# Mutations in a minibinder against CcmA

The starting design was a 73-residue minibinder modelled against CcmA, a bacterial cell shape determination protein.

Target sequence: MIKRVLKKPKEEGGENSEALISGLLGTGSRFEGRISFSGALRIDGVVHGEILCKSGWPSKVIITENAEVEANIVADEVIVSGSLCGNIKAIDRLELRAPGRIEGLVYSSDFSIEDGALFQGECIMIRNLADDEKEAFKLEGFYEIHRQSSIYEDLRKD

Starting binder: SPRPFLEMEGRLSFPPSGYVIDLSYVANEDPDLPGDLRLVIENPDGEKRPLVSKMTPEEFQEFLARLSERLAQ

Backbone model:
């Protein structure tokens, strides 16, 4: 096996507290499919499909100004400066920054919208979940993400 | 502390160049070890070429970045 010989050494054992941010899908690319990840994921291009965090791992999705995303998303934190349409589970936080746009159904513990950004859809606050309930909710998103939730009942629980 | 973990399965396309890539990447459980990358690259003429490679998640991210840079024009 030459795997260890080809791999550049990474001396990150003692201070790996940060999520890694990368420009994985660049401007001009179009991706249709599923992305499963841990850490930070930056999207600069077009994505259609699903973007799902790995259960039990911290996750952040960053959708930049040039990105156009139509996807079901499950992550701990989601930051949107581009265009996002779909069902979004941003367990801990969703931040919508100008000039960003979100259209769809949002589940989050905290949702902030900057002046100049646009939200069209429904938001369901998921407060007071215990840690194990949050993990179960993220796991459900991994296996069963439904585009047709009962939004009238969920919205009235505010 | 967690390290980057990445799995992708789908179709990647680059409208300016006309290339389409069906790809499947599955990281090793140990992110310091190579995962499995499988591609089918379709050029604008419709010719398909399979490719199989071993890459860590970091190598795969770098590969995608370079590929996007060249093909997105």
């Amino acid at each position: 096996m030459i795997k260890r010989v080809l791999k550049k050494p990474k001396e990150e054992g003692g201070e790996n507290s940060e999520a890694l941010i990368s420009g994985l899908l660049g401007t001009g690319s179009r991706f249709e499919g599923r992305i499963s990840f841990s850490g930070a994921l930056r999207i600069d291009g077009v994505v259609h499909g699903e973007i799902l965090c790995k259960s039990g791992w911290p996750s952040k999705v960053i959708i930049t100004e040039n990105a156009e995303v139509e996807a079901n998303i499950v992550a701990d934190e989601v930051i949107v400066s581009g265009s996002l349409c779909g069902n979004i589970k941003a367990i801990d936080r969703l931040e919508l920054r100008a000039p960003g746009r979100i259209e769809g159904l949002v589940y989050s513990s905290d949702f902030s919208i900057e002046d100049g950004a646009l939200f069209q859809g429904e938001c369901i606050m998921i407060r007071n979940l215990a840690d194990d309930e949050k993990e179960a909710f993220k796991l459900e998103g991994f296996y069963e993400i439904h585009r047709q939730s009962s939004i009238y009942e969920d919205l009235r629980k505010d | 502390s967690p390290r980057p973990f990445l799995e992708m399965e789908g179709r990647l396309s680059f409208p300016p160049s006309g290339y389409v890539i069906d790809l499947s990447y599955v990281a090793n459980e140990d992110p310091d070890l190579p995962g499995d990358l499988r591609l089918v690259i379709e050029n604008p003429d419709g010719e398909k070429r399979p490719l199989v490679s071993k890459m860590t998640p970091e190598e795969f991210q770098e590969f995608l970045a370079r590929l996007s840079e060249r093909l997105a024009q």

The binder's first strand paired with the target's Arg30 to Ser38 stretch through backbone hydrogen bonds from Phe5, Glu7, Glu9, Arg11 and Ser13. Binder Met8 and Leu12 rested against target Phe31, while Leu64 on the binder's helix met target Leu24. Below, residues belong to the binder unless marked as the target's. All structures and binding outcomes here were predicted by computer, not measured.

## L6D, P15S, L23F and L64F

Leu6 grazed target Ile35 to Phe37, Pro15 target Gly28, and Leu23 target Phe31, while Leu64 lay against target Leu24. Introducing L6D, P15S, L23F and L64F sharply lowered predicted affinity.

Asp6 formed a salt bridge with target Lys54, Ser15 bonded to target Gly28, and Phe23 met target Phe31. However, the binder shifted and Phe5 lost its backbone pairing with target Ser38, which may have outweighed those gains.

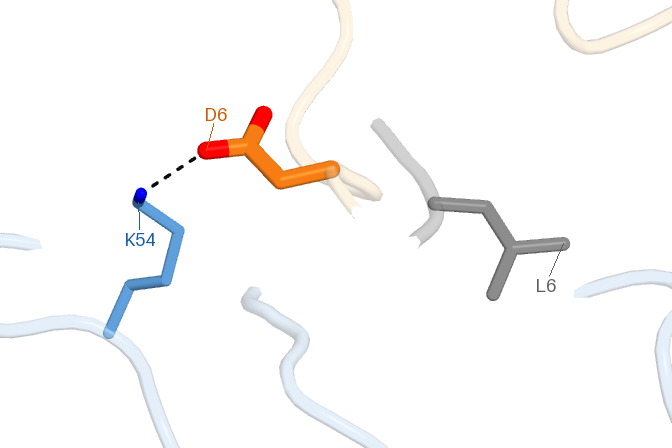
L6D beside target Lys54, with the old side chain gray, the new one orange and the target blue. Each close-up shows one of several predicted models, with close polar atoms joined by dashes; the description keeps to bonds found in a majority of the models.

## P2I, L33A and E58S

Pro2 touched target Trp57 and Pro58, Glu58 formed a salt bridge with target Lys10, and Leu33 had no lasting contact. Once P2I, L33A and E58S were in the sequence, computed affinity was about the same.

Ile2 kept both neighbours. The bridge from position 58 vanished, so it was probably dispensable or offset by a new one between Glu9 and target Arg34.

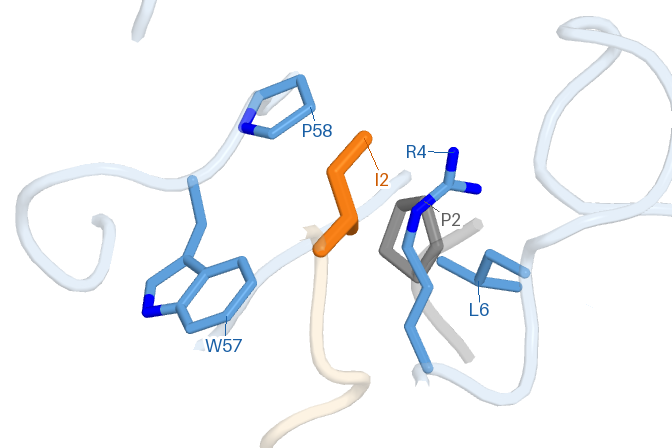
P2I with target Arg4, Leu6, Trp57 and Pro58.

## R3Q, L6F, G10N and S13L

Arg3 and Ser13 hydrogen-bonded to target Ser38 and Arg30 respectively, while Leu6 and Gly10 skimmed the target strand. When R3Q, L6F, G10N and S13L were applied, modelled binding weakened greatly.

The candidate could not be placed reliably. Larger side chains at positions 6 and 10 may have crowded the paired strands, though neither was tested alone.

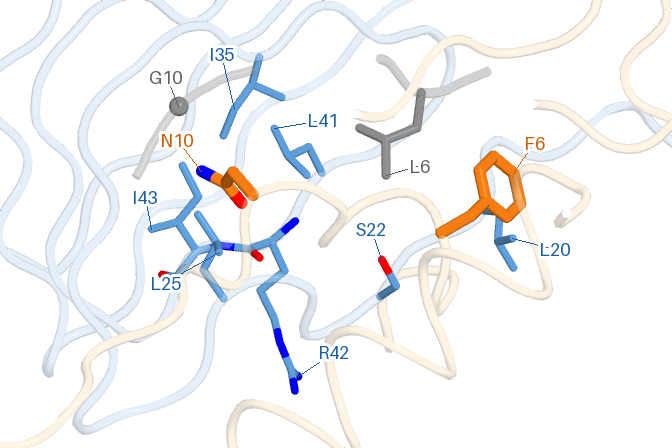
L6F and G10N overlaid on the parent's pose, near target Leu20, Leu25 and Ile35.

## P34D, T56I and E58R

Of Pro34, Thr56 and Glu58, only the last engaged the target, at its Lys10. For the binder carrying P34D, T56I and E58R, predicted association was on par with the parent sequence.

The binder shifted, and Arg58 only brushed target Leu20. Tolerance of this charge reversal suggested that the original salt bridge mattered little.

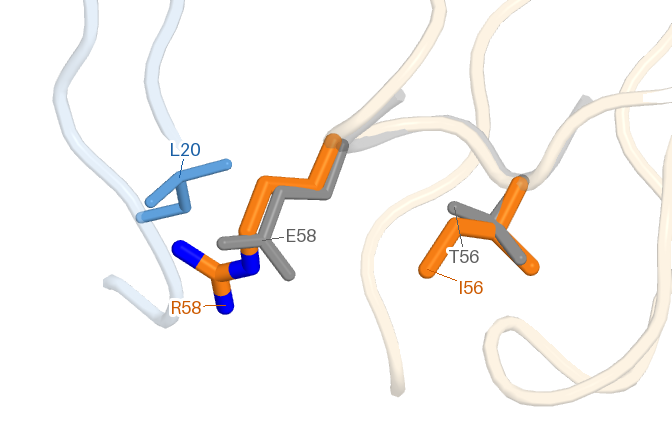
E58R and T56I with target Leu20.

## R3K, F5W and E62R

Arg3 and Phe5 bonded to target Ser38, Phe5 also touched target Phe37 and Lys54, and Glu62 had no stable partner. Introducing R3K, F5W and E62R raised predicted affinity, and this candidate became the parent sequence.

Trp5 kept the old contacts and added target Ser36, Lys3 lost its hydrogen bond, and a shift brought Gln61 against target Ile21. The broader indole ring may have covered the strand better, although its contribution was not isolated.

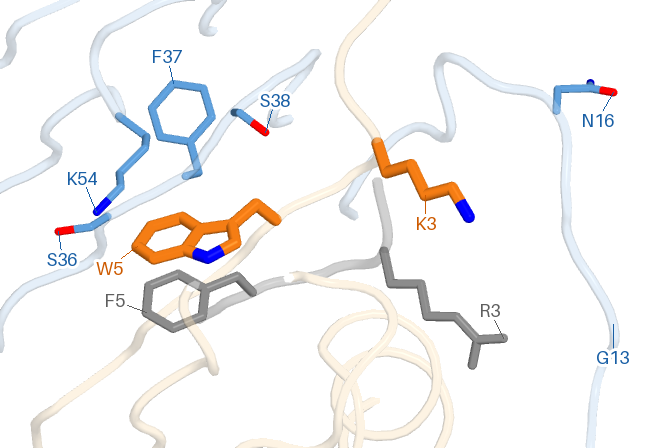
F5W and R3K with target Ser36, Phe37, Ser38 and Lys54.

## G10Y, I41R, E59M and R62H

Gly10 lay lightly against target Phe31 to Gly33, whereas Ile41, Glu59 and Arg62 made no lasting contact. Once G10Y, I41R, E59M and R62H were in place, expected affinity was far lower.

No dependable binding arrangement emerged. This again suggested little room at position 10, though charging Ile41's position could also have disturbed the binder's fold.

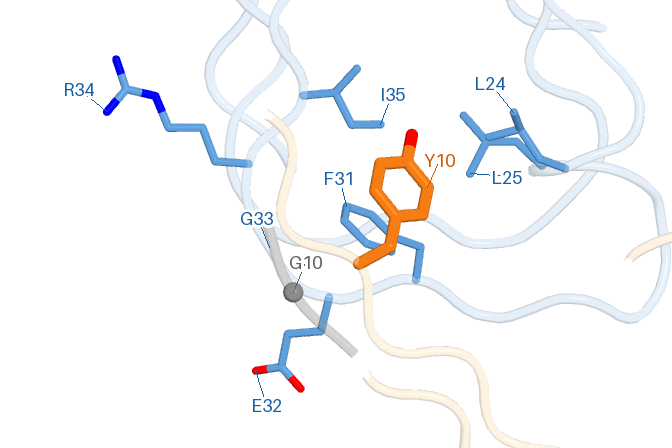
G10Y overlaid on the parent's pose, with target Leu24, Leu25 and Phe31 to Ile35.

## E9M, L12G and K54I

Glu9 paired with target Arg34, Leu12 touched target Phe31, and binder Lys54 had no regular partner. With E9M, L12G and K54I applied, predicted binding weakened severely.

The binder's placement became uncertain. Glycine at position 12 was a plausible cause, since it removes a hydrophobic side chain and makes a strand more flexible.

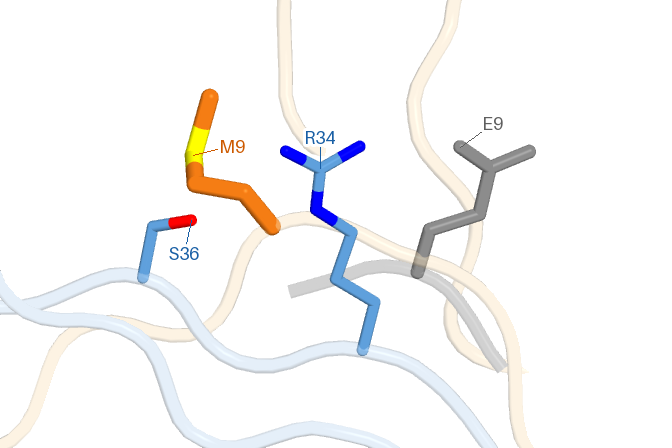
E9M overlaid on the parent's pose, with target Arg34 and Ser36.

## P2I, L6R and R62H

Pro2 touched target Trp57 and Leu6 target Ile21, while Arg62 was unengaged. For the binder carrying P2I, L6R and R62H, modelled association was strongly disfavored relative to the parent sequence.

The binder moved, Ile2 and Arg6 made only glancing contacts, and Gln61 left target Ile21. As P2I had been tolerated earlier, a charge in place of hydrophobic Leu6 seemed the likeliest problem.

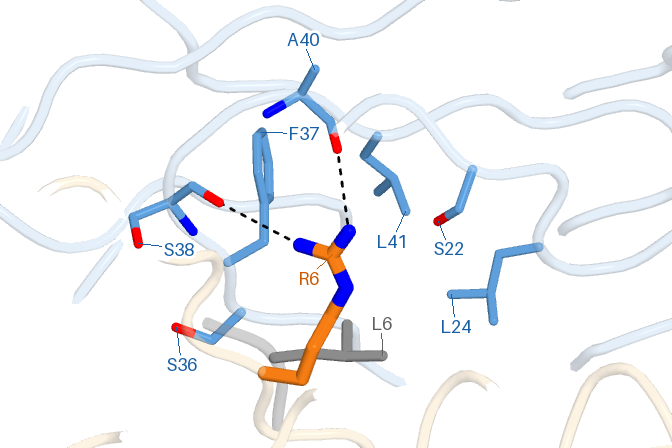
L6R with target Ser22, Ser36, Phe37, Ser38 and Ala40.

## Y19R, K54I and E59Y

Tyr19, Lys54 and Glu59 all lacked persistent contact with the target. Introducing Y19R, K54I and E59Y kept predicted affinity about level.

The replacements formed no lasting contacts either, which probably explained the tolerance.

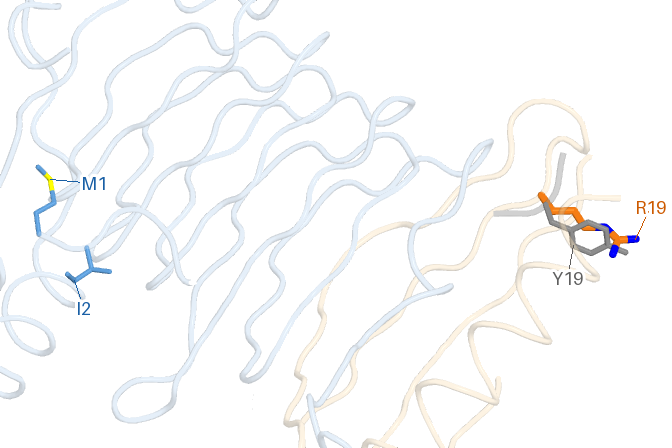
Y19R with target Met1 and Ile2.

## L64Y, R70V and L71G

On the helix, Leu64 touched target Leu24, while Arg70 and Leu71 were unengaged. Once L64Y, R70V and L71G were in the sequence, computed affinity was much lower.

Tyr64 still met target Leu24 and Pro2 gained target Pro58, so the contacts did not explain the drop. Glycine may have destabilized the helix, or tyrosine may have suited the hydrophobic site poorly.

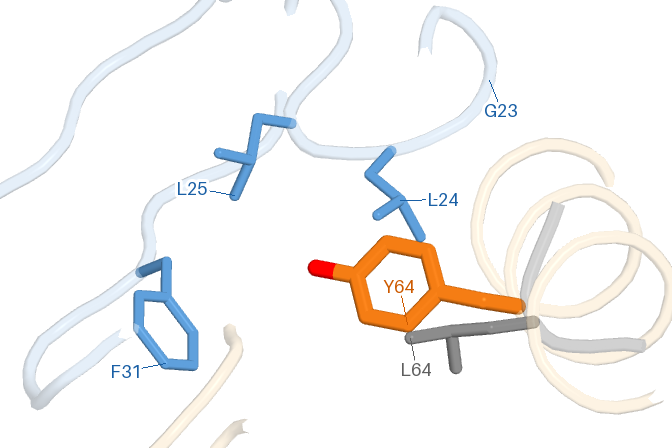
L64Y with target Gly23, Leu24, Leu25 and Phe31.

## L12F, Q61R, A65Q and S68N

Leu12 touched target Phe31, Gln61 engaged target Leu20 and Ile21, Ser68 grazed target Gly23 and Leu24, and Ala65 had no firm contact. When L12F, Q61R, A65Q and S68N were applied, predicted binding strengthened, making this the new parent sequence.

Phe12 added target Leu25 and Ser29, and Arg61 lay across target Ile21 and Leu24. Gln65 hydrogen-bonded to the backbone of target Ser22. Asn68 bonded to target Ser29 and to the backbones of target Leu24 and Gly26. Amide side chains can satisfy a loop's exposed backbone groups, which may have contributed to the joint gain.

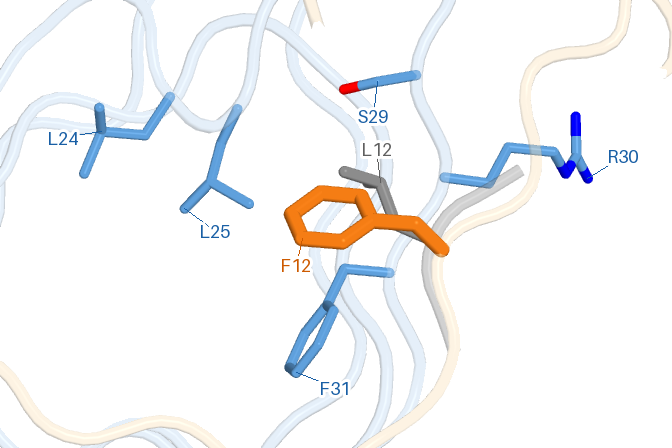
L12F with target Leu24, Leu25, Ser29, Arg30 and Phe31.

## E9N, F12L, E59Q and F63W

Glu9 paired with target Arg34 and Phe12 covered target Leu25, Ser29 and Phe31, while Glu59 and Phe63 were unengaged. With E9N, F12L, E59Q and F63W, computed association was on par with the parent sequence, which was retained.

Asn9 kept the backbone pairing, and Leu12 held only target Phe31. Trp63 reached target Val5, Leu6 and Pro9 without evident net benefit. Met8 picked up target Leu25, perhaps compensating for the smaller Leu12.

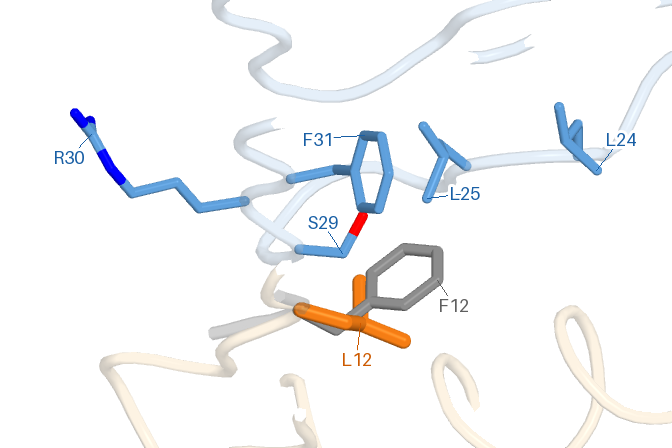
F12L with target Leu25, Ser29 and Phe31.

## E9Y, F12V, S13Q and L64I

Glu9 and Ser13 paired with the target strand, Phe12 covered the patch around target Phe31, and Leu64 met target Leu24. Introducing E9Y, F12V, S13Q and L64I lowered predicted affinity.

The pairing survived, and Val12 and Ile64 both touched target Leu24. However, Arg61 lost that residue and Gln65 lost its bond to target Ser22. The two beta-branched side chains may have altered how the helix sat on the target loop.

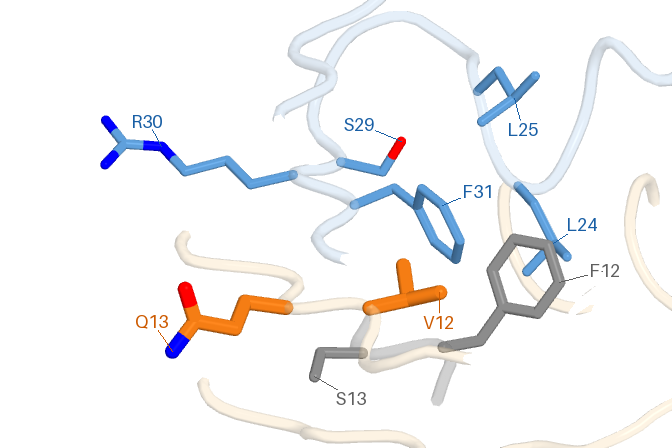
F12V and S13Q with target Leu24, Arg30 and Phe31.

## P4E, W5F, F12L and D32K

Pro4 touched target Ala19 and Ile21, Trp5 and Phe12 lay at opposite ends of the paired strand, and Asp32 was unengaged. Once P4E, W5F, F12L and D32K were in place, expected affinity was essentially unchanged.

Glu4 only skimmed target Ser38, while Phe5 kept its bonds there and touched target Lys54 and Trp57. Leu12 covered less, but Met8 gained target Leu24 and Leu25. Either aromatic residue seemed adequate at position 5 in this setting.

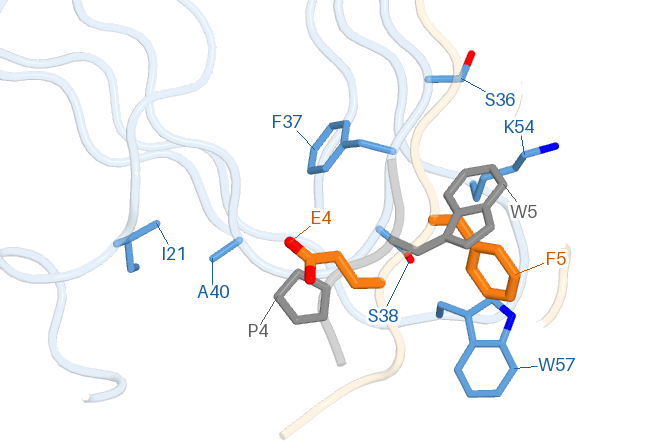
W5F and P4E with target Ile21, Ser38, Lys54 and Trp57.

## F12L, S24R and S53A

Phe12 contacted target Leu25, Ser29 and Phe31, whereas Ser24 and Ser53 had no stable partners. When F12L, S24R and S53A were applied, modelled binding persisted at about the same strength.

Arg24 and Ala53 stayed unengaged. Leu12 kept target Phe31 and Met8 again reached target Leu25, apparently preserving enough hydrophobic cover.

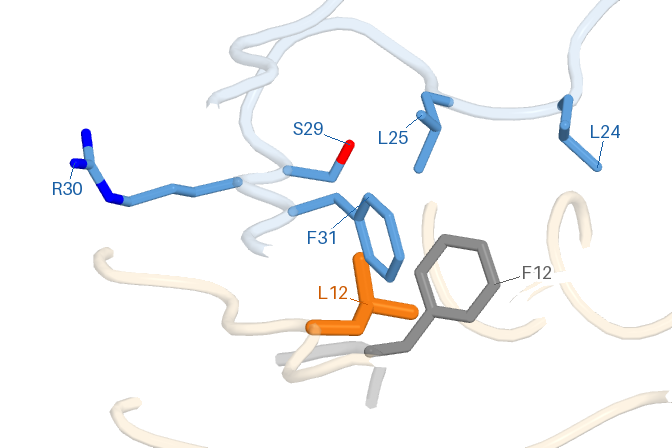
F12L beside target Leu24, Leu25 and Phe31.

## F12L, V26I and N43D

Of Phe12, Val26 and Asn43, only the first touched the target consistently, around its Phe31. For the binder carrying F12L, V26I and N43D, predicted association roughly matched the parent sequence.

Leu12 retained target Phe31, while Pro4 and Pro16 lost their contacts with target loops. Those peripheral contacts therefore seemed to contribute little.

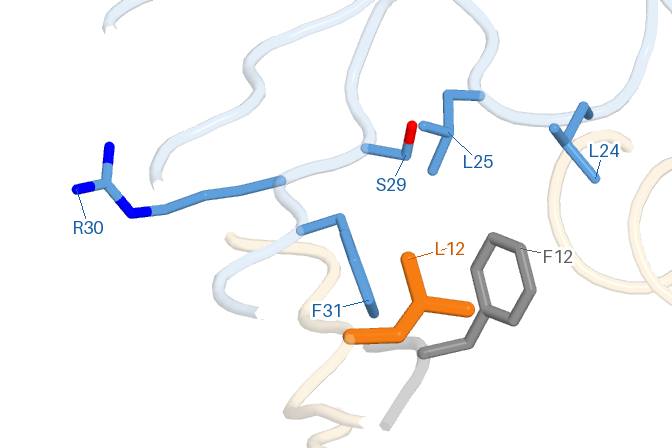
F12L facing target Ser29, Arg30 and Phe31.

## F12Y, E58Q, E59D and L71N

Phe12 sat against target Leu25, Ser29 and Phe31, while Glu58, Glu59 and Leu71 made no lasting contact. Introducing F12Y, E58Q, E59D and L71N greatly lowered computed affinity.

Tyr12 kept those neighbours and bonded to the backbone of target Leu24, but Gln65 lost that residue and Asn68 lost its bond to target Gly26. The hydroxyl may have disturbed the loop contacts. Alternatively, Leu71 may have supported the binder's fold, since both candidates replacing it fared poorly.

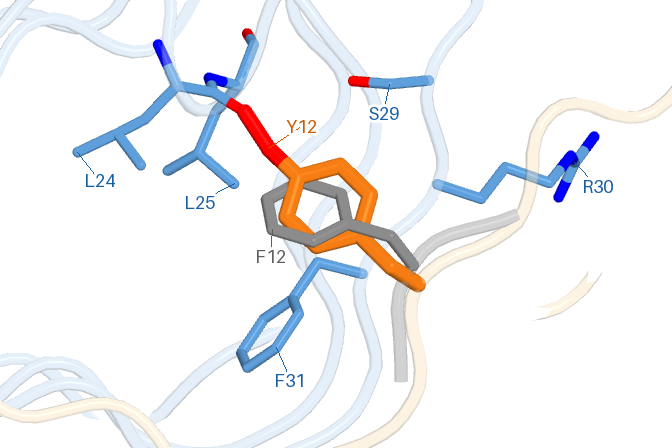
F12Y with target Leu24, Leu25, Ser29 and Phe31.

## E9R, Y19F and R61L

Glu9 paired with target Arg34, Arg61 touched target Ile21 and Leu24, and Tyr19 was unengaged. Once E9R, Y19F and R61L were in the sequence, predicted affinity was lower.

Arg9 kept the pairing, but the binder shifted, Leu61 held only target Ile21, and Gln65 lost target Ser22 and Leu24. A looser hold on the loop, or repulsion between Arg9 and target Arg34, could have been responsible.

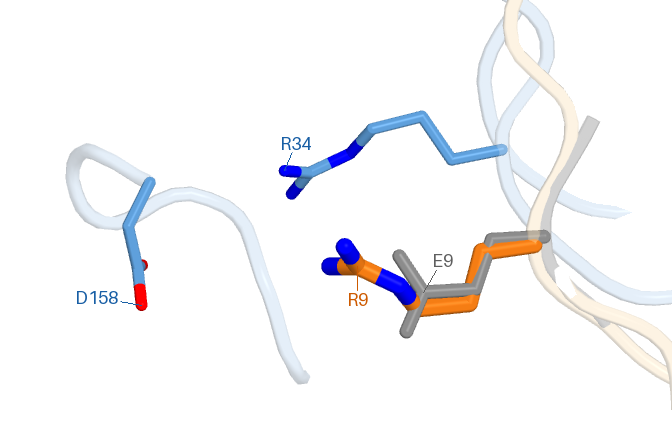
E9R with target Arg34 and Asp158.

## The final design

The best design carried R3K, F5W and E62R together with L12F, Q61R, A65Q and S68N. It had a confidently modelled interface and was predicted to bind better than the starting design.

Final sequence: SPKPWLEMEGRFSFPPSGYVIDLSYVANEDPDLPGDLRLVIENPDGEKRPLVSKMTPEEFRRFLQRLNERLAQ

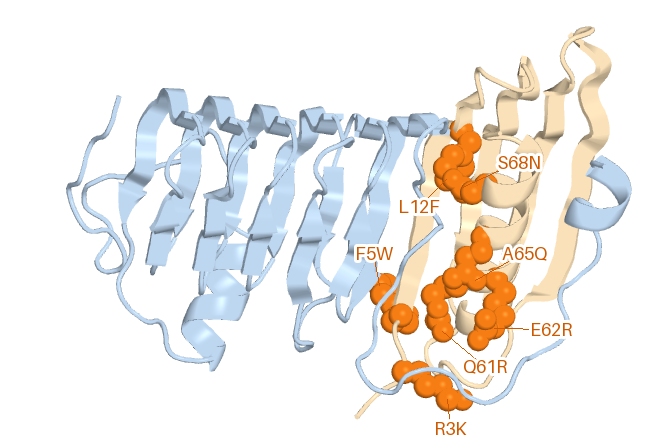
The final complex, with the target pale blue, the binder pale orange and the mutated side chains as orange spheres.

## What CcmA wanted from a binder

The predictions favored an intact strand pairing with target Arg30 to Ser38, made through the backbone of binder positions 5, 7, 9, 11 and 13. Along that strand, they favored an aromatic residue at 5, leucine at 6, glycine at 10, and leucine or phenylalanine at 12 against target Phe31. Met8 shared that patch but was never varied.

On the helix, they favored Leu64 against target Leu24, with Arg61, Gln65 and Asn68 gripping the target loop from Ile21 to Gly26. Those three arrived together, and their combined importance was inferred because candidates restoring Leu12 kept the predicted gain. Positions 58 and 59 tolerated varied side chains.

Candidates with a charge or a ring at 6, a larger residue at 10, arginine at 9, glycine, valine or tyrosine at 12, or replacements for Leu64 or Leu71 were disfavored, though each carried other mutations too. Extra contacts did not improve predicted binding when the strand pairing or the hold on the loop suffered.